# Reading a Nanobody Interface, One Mutation at a Time

The target is an ATP-binding protein from Eubacteriales, and the sequence shown may be only one domain of it. The binder is a nanobody, a single antibody domain that reaches its target mainly through three loops, CDR1, CDR2 and CDR3. All structures and effects described here are computed by a prediction model; none has been tested by experiment.

Target sequence: PLILINFTCDINFSKVNFIKPIDVSSIFDNILDNAIEACDKISNEKIDKYIRIKGTIIKSFFIIKCENSKVNSIKIYKDILLTDKIDKFMHGIGIQSVKSSLEKYNGEILFEDEKNKFMINIYIPLNQNTDSWVD

Starting nanobody: QVQLVESGGGLVQPGGSLRLSCAASRSISSPDIMGWYRQAPGKERESVASHTRRGVTDYADSVKGRFTISRDNAKNTVYLQMNSLKPEDTAVYYCTTFFFPTDRESWGQGTQVTVSS

In silico complex, binder last:
Amino acid sequence: PLILINFTCDINFSKVNFIKPIDVSSIFDNILDNAIEACDKISNEKIDKYIRIKGTIIKSFFIIKCENSKVNSIKIYKDILLTDKIDKFMHGIGIQSVKSSLEKYNGEILFEDEKNKFMINIYIPLNQNTDSWVD
Amino acid sequence: QVQLVESGGGLVQPGGSLRLSCAASRSISSPDIMGWYRQAPGKERESVASHTRRGVTDYADSVKGRFTISRDNAKNTVYLQMNSLKPEDTAVYYCTTFFFPTDRESWGQGTQVTVSS
């Protein structure tokens, strides 16, 4: 059978010109690569493979949500304090690169682990200056 | 469902100060974002200040250095200390929250702030 990932992406970039394109690429490439890797580990053809990315502006923040399917075996981490174990699991080069890019913009990243899905939530404040930095 | 209770508005002379507060009713978890918007007559509602659950703040350029947002996560309460008030700050100030897991936002009824000599 086909190894197909159902992918949707809907991102409103209208107010985030302050984010350098290389940082946009670093954030999205890494979260997408992680989501694809998680979907590729699903061998049970009864589990739908999907990745959903949504970027929107809420309450003066640019918010990126990335949701992907995962295998049930990952739920073993549910019985452990999630932030410690998720941080270790996600300490691949990609997630550290995302964190480094977010620090430039006072952003933060949160992880949510549910039975058959994993979510990454990123917050970047829209107002980045106490003075104008021109370059 | 979240109910927002605002207080602290009023009439003040230019250069004066006011402190707004907004308490969110008890919900299962704290809102991810709490903050303040304002709307002057004939204008669109605009963001004033916002505070994430983890302590990241955002301010409109027009209020930086004069307004300070703070948050008490245990009480789900957000405060806005407004100093050096100007007539341009006259508006209805609305408390707002956002709860990320359900994409749910809530708005208060608003409190009037009037800066006039």

Numbering simply counts along each chain as shown, not by an antibody scheme.

The site is a strand surface with loops at its edge. It mixes greasy side chains (Ile58, Phe61, Ile63, Leu110, Tyr123, Pro125) with charged ones (Lys59, Lys65, Glu108) and polar ones (Ser60, Asn121, Asn127, Asn129). In the starting model, CDR1 places Ile33 against Lys59, Phe61 and Tyr123. CDR2 covers Phe61, Glu108 and the Asn127 edge, while CDR3 lies over Ile58, Lys59, Ile63 and Lys65.

Each trial mutates the working design, meaning the best one so far. Try to guess each result before reading on.

## CDR2 at the target's edge

Trial 1 combines aspartate 58 to glutamate in CDR2 with glutamate 105 to alanine in CDR3. Asp58 hydrogen-bonds to the target's Ser60 and to the backbone of Asn127, and also touches Pro125. Glu105 forms a salt bridge with the target's Lys59.

The pair is predicted to be tolerated, with no real change in affinity, and the working design stays as it is. The model places neither new side chain reliably. Alanine cannot form a salt bridge, yet no net cost appears, and the contacts do not explain why.

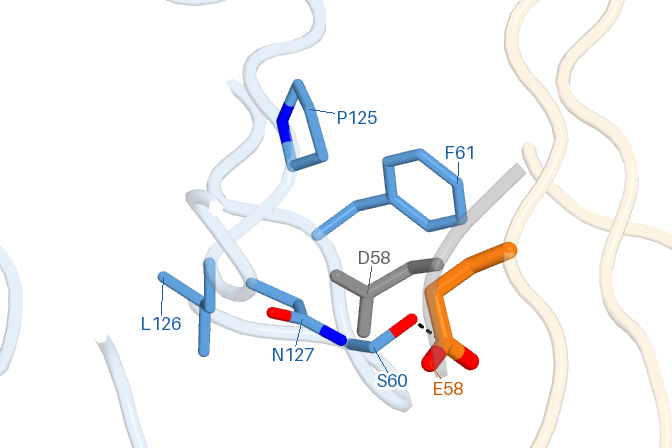
Close-up of aspartate 58 to glutamate, with the old side chain in gray, the new one in orange and target residues, including Ser60, Pro125 and Asn127, in blue. Throughout, dashed lines are the polar contacts of just the one model drawn; the text counts only contacts that most of the models share.

Trial 2 changes aspartate 58 to asparagine, a neutral side chain of nearly the same size. The old residue has the same contacts with Ser60, Pro125 and Asn127 as before.

Predicted binding is weaker, so the mutation is dropped. Asn58 has no dependable position in the model, and the contacts give no clear reason for the loss.

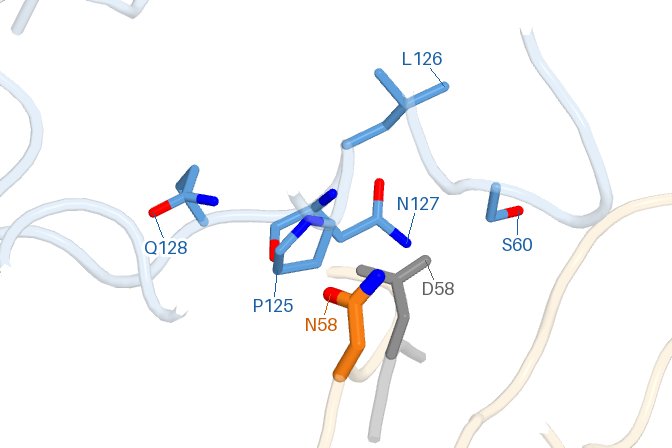
Close-up of aspartate 58 to asparagine, near the target's Ser60, Pro125 and Asn127.

Trial 3 joins aspartate 58 to alanine with phenylalanine 98 to tryptophan in CDR3. Asp58 still holds its polar contacts at the edge, and Phe98 rests against the target's Ile58 and Lys59.

Together these are expected to enhance affinity, and both enter the working design. Trp98 now reaches Ile58, Lys59, Ile63, Lys65 and Tyr123, while Ala58 sits against Phe61 and Pro125. The binder's Ser47 gains a hydrogen bond to Ser60 as Ser50 loses its own. The larger aromatic surface of tryptophan probably contributes, but this trial cannot divide the credit.

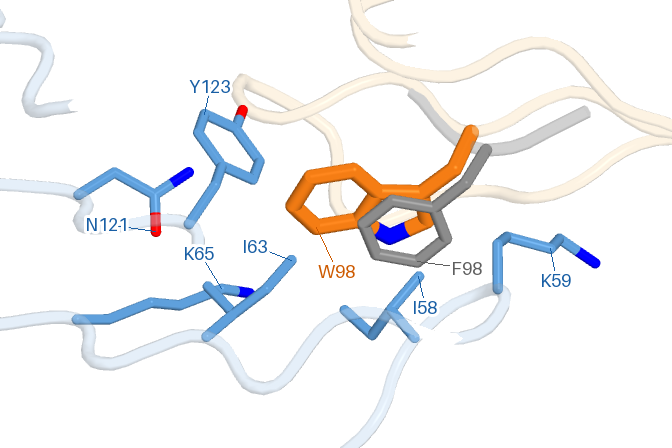
Close-up of phenylalanine 98 to tryptophan, among the target's Ile58, Lys59, Ile63, Lys65 and Tyr123.

## The middle of CDR3

Trial 4 pairs phenylalanine 100 to leucine with aspartate 103 to isoleucine. Phe100 lies against the target's Lys65, Glu112, Met119 and Asn121, and Asp103 forms a salt bridge with Lys65.

The pair is predicted to be severely damaging and is not kept. Neither new side chain settles into a reliable position. Isoleucine has no charge to offer Lys65, which may be part of the problem, though the leucine could also be responsible.

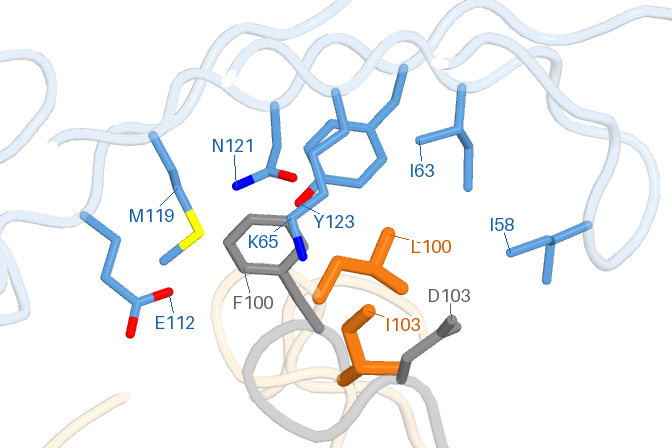
Close-up of phenylalanine 100 to leucine and aspartate 103 to isoleucine, near the target's Lys65, Glu112, Met119 and Asn121.

Trial 5 changes proline 101 to arginine. Pro101 has no lasting contact with the target.

The mutation is predicted to be advantageous and joins the working design. Arg101 forms salt bridges with the target's Glu112 and Glu114. Trp98 and Asp103 both lose their contacts with Lys65, but the attraction between a positive side chain and two negative ones plausibly outweighs that.

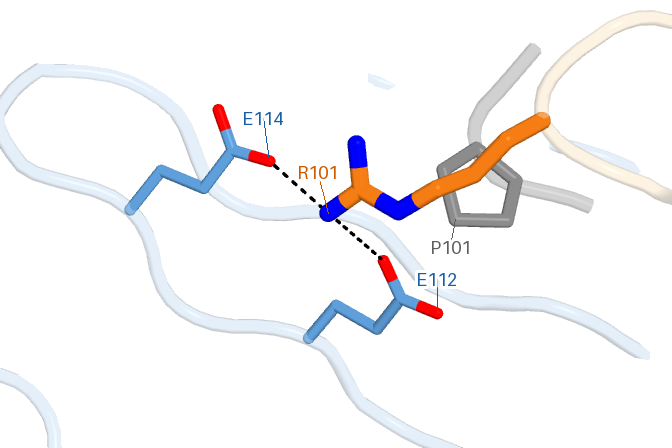
Close-up of proline 101 to arginine, facing the target's Glu112 and Glu114.

## CDR2 across the strands

Trial 6 combines valine 56 to isoleucine with tryptophan 98 to phenylalanine in CDR3. Val56 touches the target's Phe61, Glu108 and Pro125, and Trp98 covers Ile58 and Lys59.

The combination is computed to be unfavorable, and the working design is unchanged. Ile56 keeps its neighbors and adds Asn106, while Phe98 still meets Ile58 and Lys59. Elsewhere, Ile33 loses Tyr123 and Thr52 loses a hydrogen bond to Glu108. Phenylalanine offers less aromatic surface than tryptophan, a possible reason, but the two mutations are not separated here.

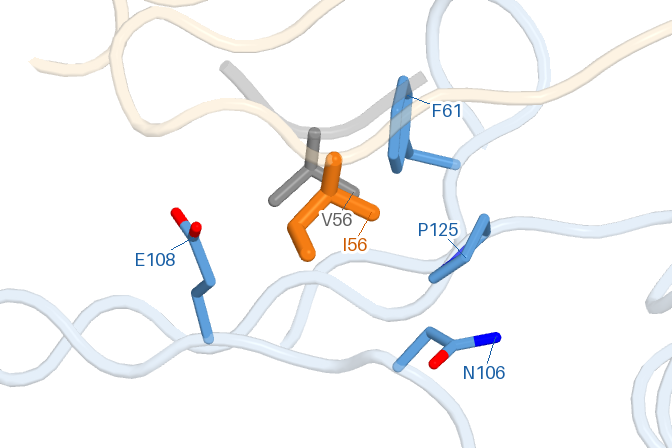
Close-up of valine 56 to isoleucine, beside the target's Phe61, Asn106, Glu108 and Pro125.

Trial 7 brings arginine 54 to tyrosine and threonine 57 to asparagine. Arg54 lies on the target's Leu110, and Thr57 only grazes Phe61 and Pro125.

Predicted binding is weaker, and neither mutation is kept. Both new residues touch the same target residues as the old ones, but Thr52 again loses its hydrogen bond to Glu108. Tyrosine also lacks arginine's positive charge, which may matter beside the acidic Glu108.

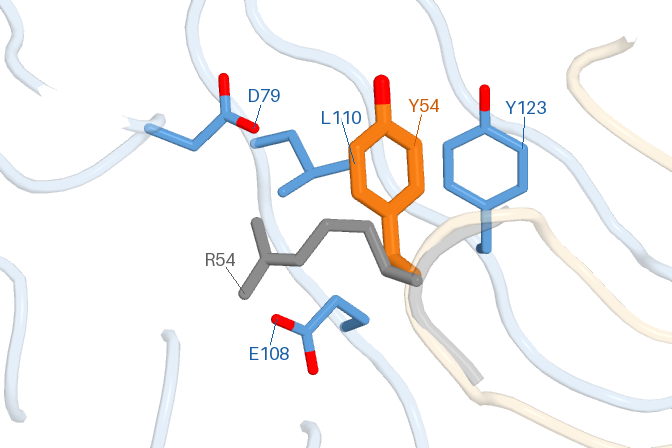
Close-up of arginine 54 to tyrosine, near the target's Asp79, Glu108 and Leu110.

Trial 8 changes threonine 52 to phenylalanine. Thr52 touches the target's Phe61 and hydrogen-bonds to Glu108.

This is expected to reduce affinity sharply, and threonine stays. The model finds no trustworthy position for Phe52. A phenylalanine side chain is much bulkier and cannot hydrogen-bond to Glu108, a likely source of the loss.

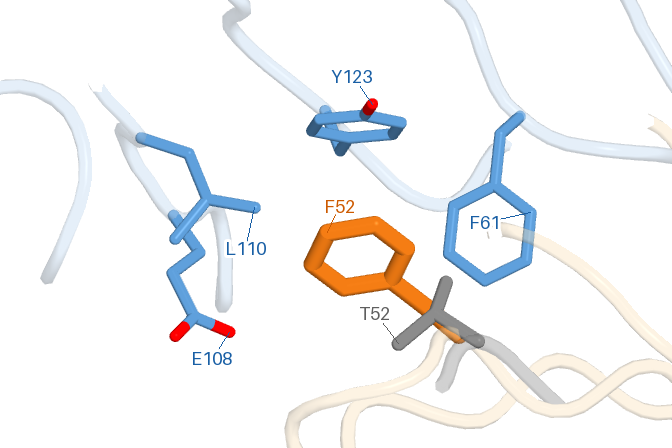
Close-up of threonine 52 to phenylalanine, near the target's Phe61 and Glu108.

## CDR1 and its neighbor in CDR2

Trial 9 changes isoleucine 33 to leucine. Ile33 nestles against the target's Lys59, Phe61 and Tyr123.

The swap is predicted to be tolerated, with affinity about level, and isoleucine remains in the working design. Leu33 keeps all three contacts and adds Ile58. The two side chains are equally greasy and similar in size, which fits the small effect.

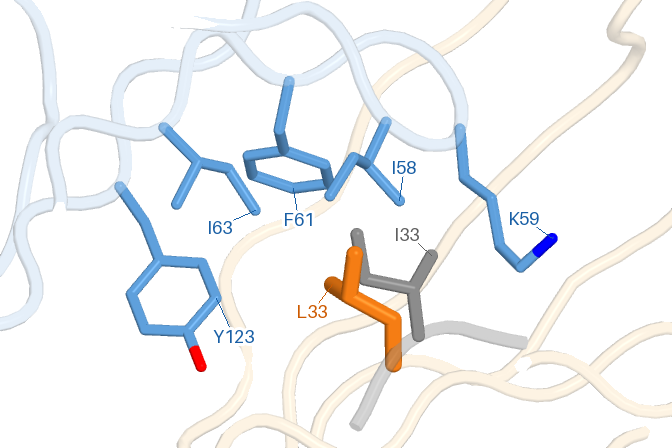
Close-up of isoleucine 33 to leucine, against the target's Lys59, Phe61 and Tyr123.

Trial 10 pairs aspartate 32 to phenylalanine in CDR1 with tyrosine 59 to leucine in CDR2. Asp32 makes only slight contact with the target's Tyr123, whereas the backbone of Tyr59 hydrogen-bonds to Asn127.

The pair is computed to be unfavorable and is set aside. Phe32 does gain contact with Leu110 and Tyr123. However, Leu59 only brushes Asn127 without the hydrogen bond, Ile33 loses Tyr123, and Thr52 loses Glu108. The new greasy contact may not repay these losses.

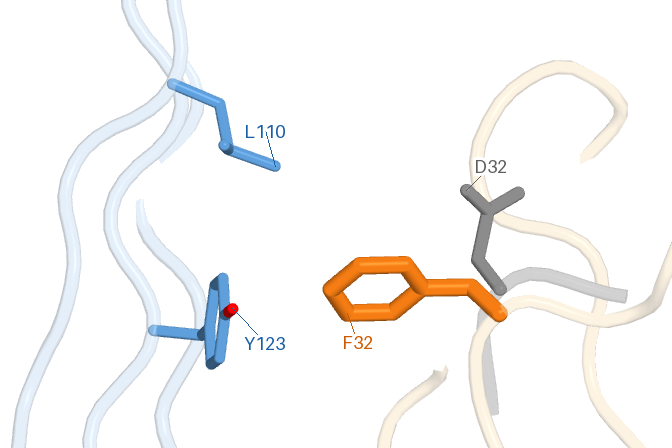
Close-up of aspartate 32 to phenylalanine, near the target's Leu110 and Tyr123.

## CDR3 over the lysines

Trial 11 changes aspartate 103 to threonine. In the current model, Asp103 makes only light contact with the target's Ile58.

Predicted binding is weaker, so aspartate stays. Thr103 lightly touches Lys65, and Arg54 gains a salt bridge with Glu108, yet the overall result is still a loss. Threonine removes a negative charge from a region rich in target lysines, which may explain it.

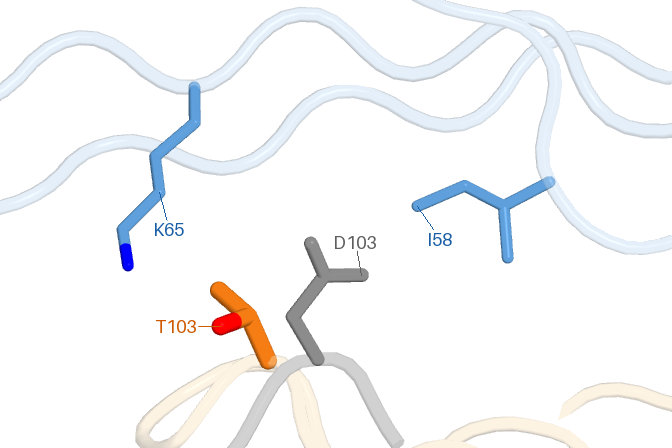
Close-up of aspartate 103 to threonine, near the target's Ile58 and Lys65.

Trial 12 tests tryptophan 98 to phenylalanine alone. Trp98 covers the target's Ile58 and Lys59.

The mutation is expected to reduce affinity, and tryptophan stays. Phe98 keeps both contacts, but Ile33 loses Tyr123 and Phe100 shifts its contact from Lys65 to Tyr123. The smaller aromatic surface is a plausible cause, and this time no second mutation clouds the comparison.

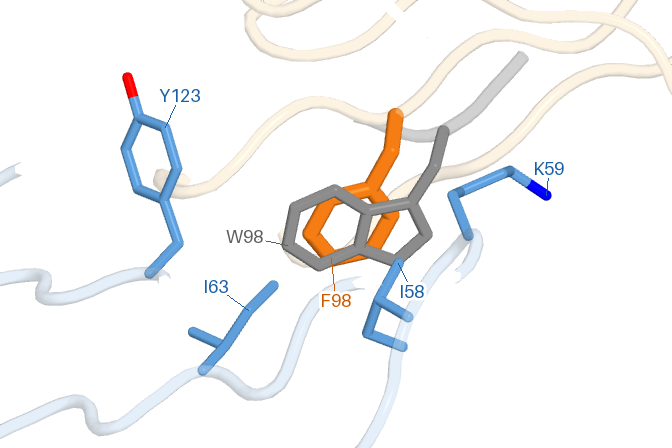
Close-up of tryptophan 98 to phenylalanine, over the target's Ile58 and Lys59.

Trial 13 changes threonine 97 to alanine. Thr97 lightly touches the target's Lys59.

The mutation is predicted to be tolerated, with essentially no gain or loss, and the working design keeps threonine. Ala97 makes the same light contact, so there is probably little here to lose.

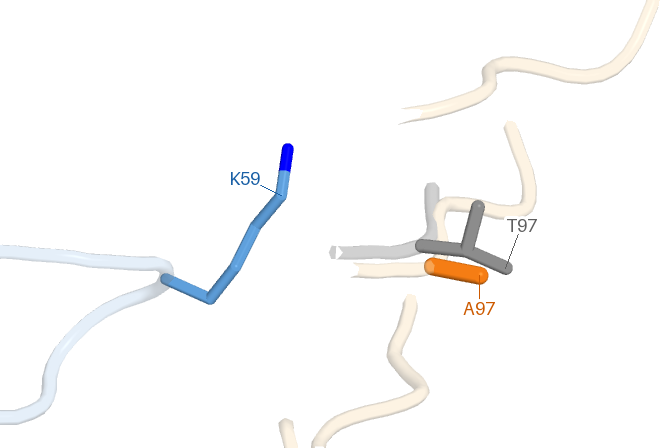
Close-up of threonine 97 to alanine, beside the target's Lys59.

Trial 14 joins phenylalanine 100 to isoleucine with glutamate 105 to aspartate. Phe100 rests on the target's Lys65 and Asn121, and Glu105 forms a salt bridge with Lys59.

Predicted binding is stronger, and both mutations enter the working design. Ile100 retains its contacts and adds a hydrogen bond from its backbone to Lys65. Asp105 keeps the salt bridge, as its negative charge allows. Which mutation brings the gain remains open.

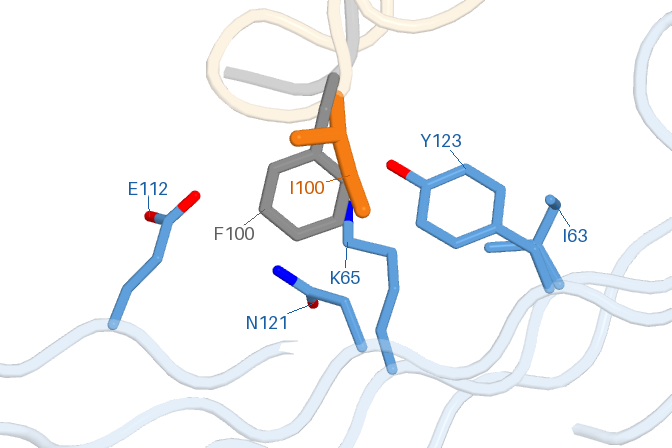
Close-up of phenylalanine 100 to isoleucine, near the target's Lys65 and Asn121.

## CDR2 beside Glu108

Trial 15 changes valine 56 to isoleucine alone. Val56 touches the target's Phe61, Glu108 and Pro125.

It is predicted to be tolerated, leaving affinity about the same, and valine stays. Ile56 meets the same three residues, while Arg54 trades a salt bridge with Asp79 for contact with Glu108. Isoleucine is only slightly larger and just as greasy, in keeping with the flat result.

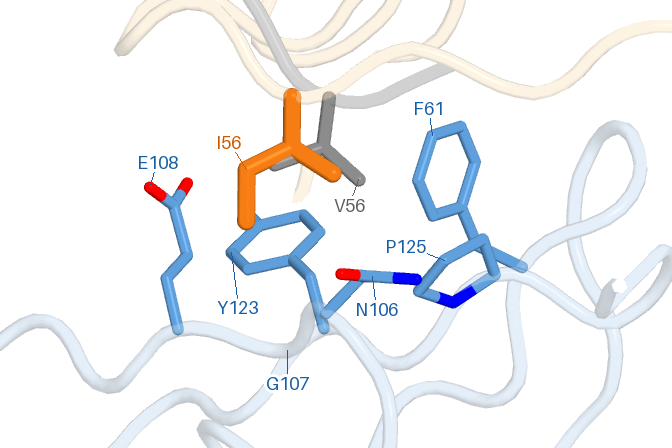
Close-up of valine 56 to isoleucine, near the target's Phe61, Glu108 and Pro125.

## The two ends of CDR3

Trial 16 combines threonine 96 to asparagine with aspartate 105 to asparagine. Both old residues meet the target's Lys59, Thr96 by a hydrogen bond and Asp105 by a salt bridge.

The pair is predicted to be highly damaging and is rejected. The whole binder moves in the model. Asn105 keeps only a hydrogen bond to Lys59, Asn96 hardly reaches it, and Ser50 loses its hydrogen bond to that residue's backbone. Neutral asparagine cannot form a salt bridge, a probable contributor, but the two mutations are not told apart.

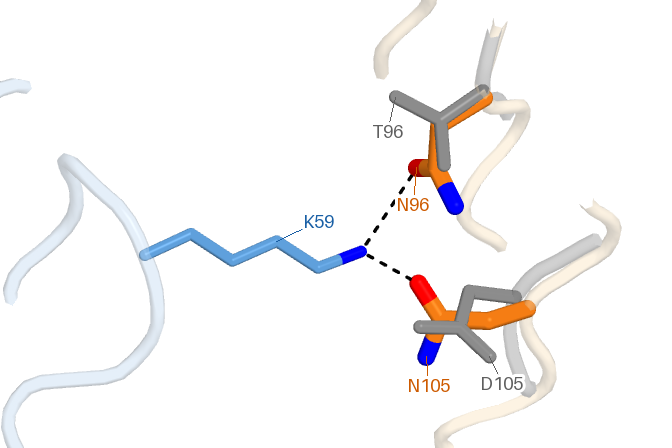
Close-up of threonine 96 to asparagine and aspartate 105 to asparagine, with the old binder laid onto the new pose near the target's Lys59.

## The assembled interface

The best design carries five mutations: aspartate 58 to alanine, phenylalanine 98 to tryptophan, phenylalanine 100 to isoleucine, proline 101 to arginine and glutamate 105 to aspartate. Its predicted binding is far stronger than that of the starting nanobody.

Best design: QVQLVESGGGLVQPGGSLRLSCAASRSISSPDIMGWYRQAPGKERESVASHTRRGVTAYADSVKGRFTISRDNAKNTVYLQMNSLKPEDTAVYYCTTWFIRTDRDSWGQGTQVTVSS

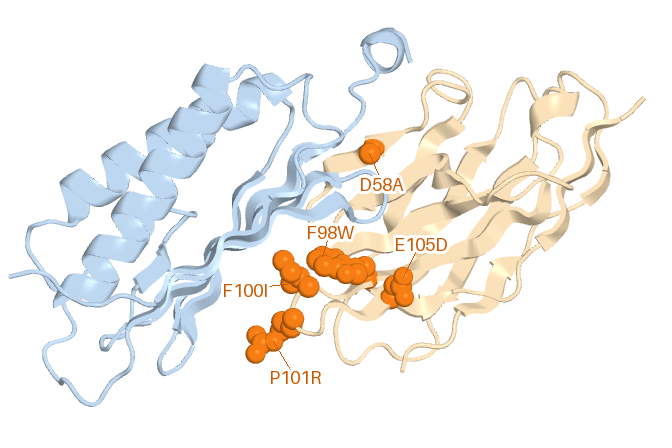
The whole complex, with the target in pale blue, the binder in pale orange and the side chains that differ from the start as orange spheres.

## What this target wants from a binder

The predictions favor a broad aromatic residue at 98, over Ile58 and Lys59: tryptophan does better than phenylalanine when tested alone. They also favor a positive charge at 101, where arginine meets Glu112 and Glu114.

Facing the target's lysines, aspartate at 103 is preferred, since threonine alone costs affinity. An acid at 105 suits Lys59, but the evidence is mixed: alanine is tolerated alongside a change at 58, and asparagine fails only together with a change at 96. Isoleucine at 100 is promising, though its gain arrives with aspartate 105.

In CDR2, position 52 calls for a small side chain that can hydrogen-bond to Glu108, and bulky phenylalanine is best avoided. Arginine at 54 looks preferable to tyrosine, with the doubt that position 57 changed too. At 58, alanine appears in a successful pair, while asparagine alone is unfavorable. Modest greasy residues suit 33 and 56, where isoleucine and leucine, or valine and isoleucine, are nearly interchangeable. Position 97 seems to matter little.

The broader lesson is to match charge with opposite charge, cover greasy patches with side chains that fit, and check whether a new contact disturbs older ones.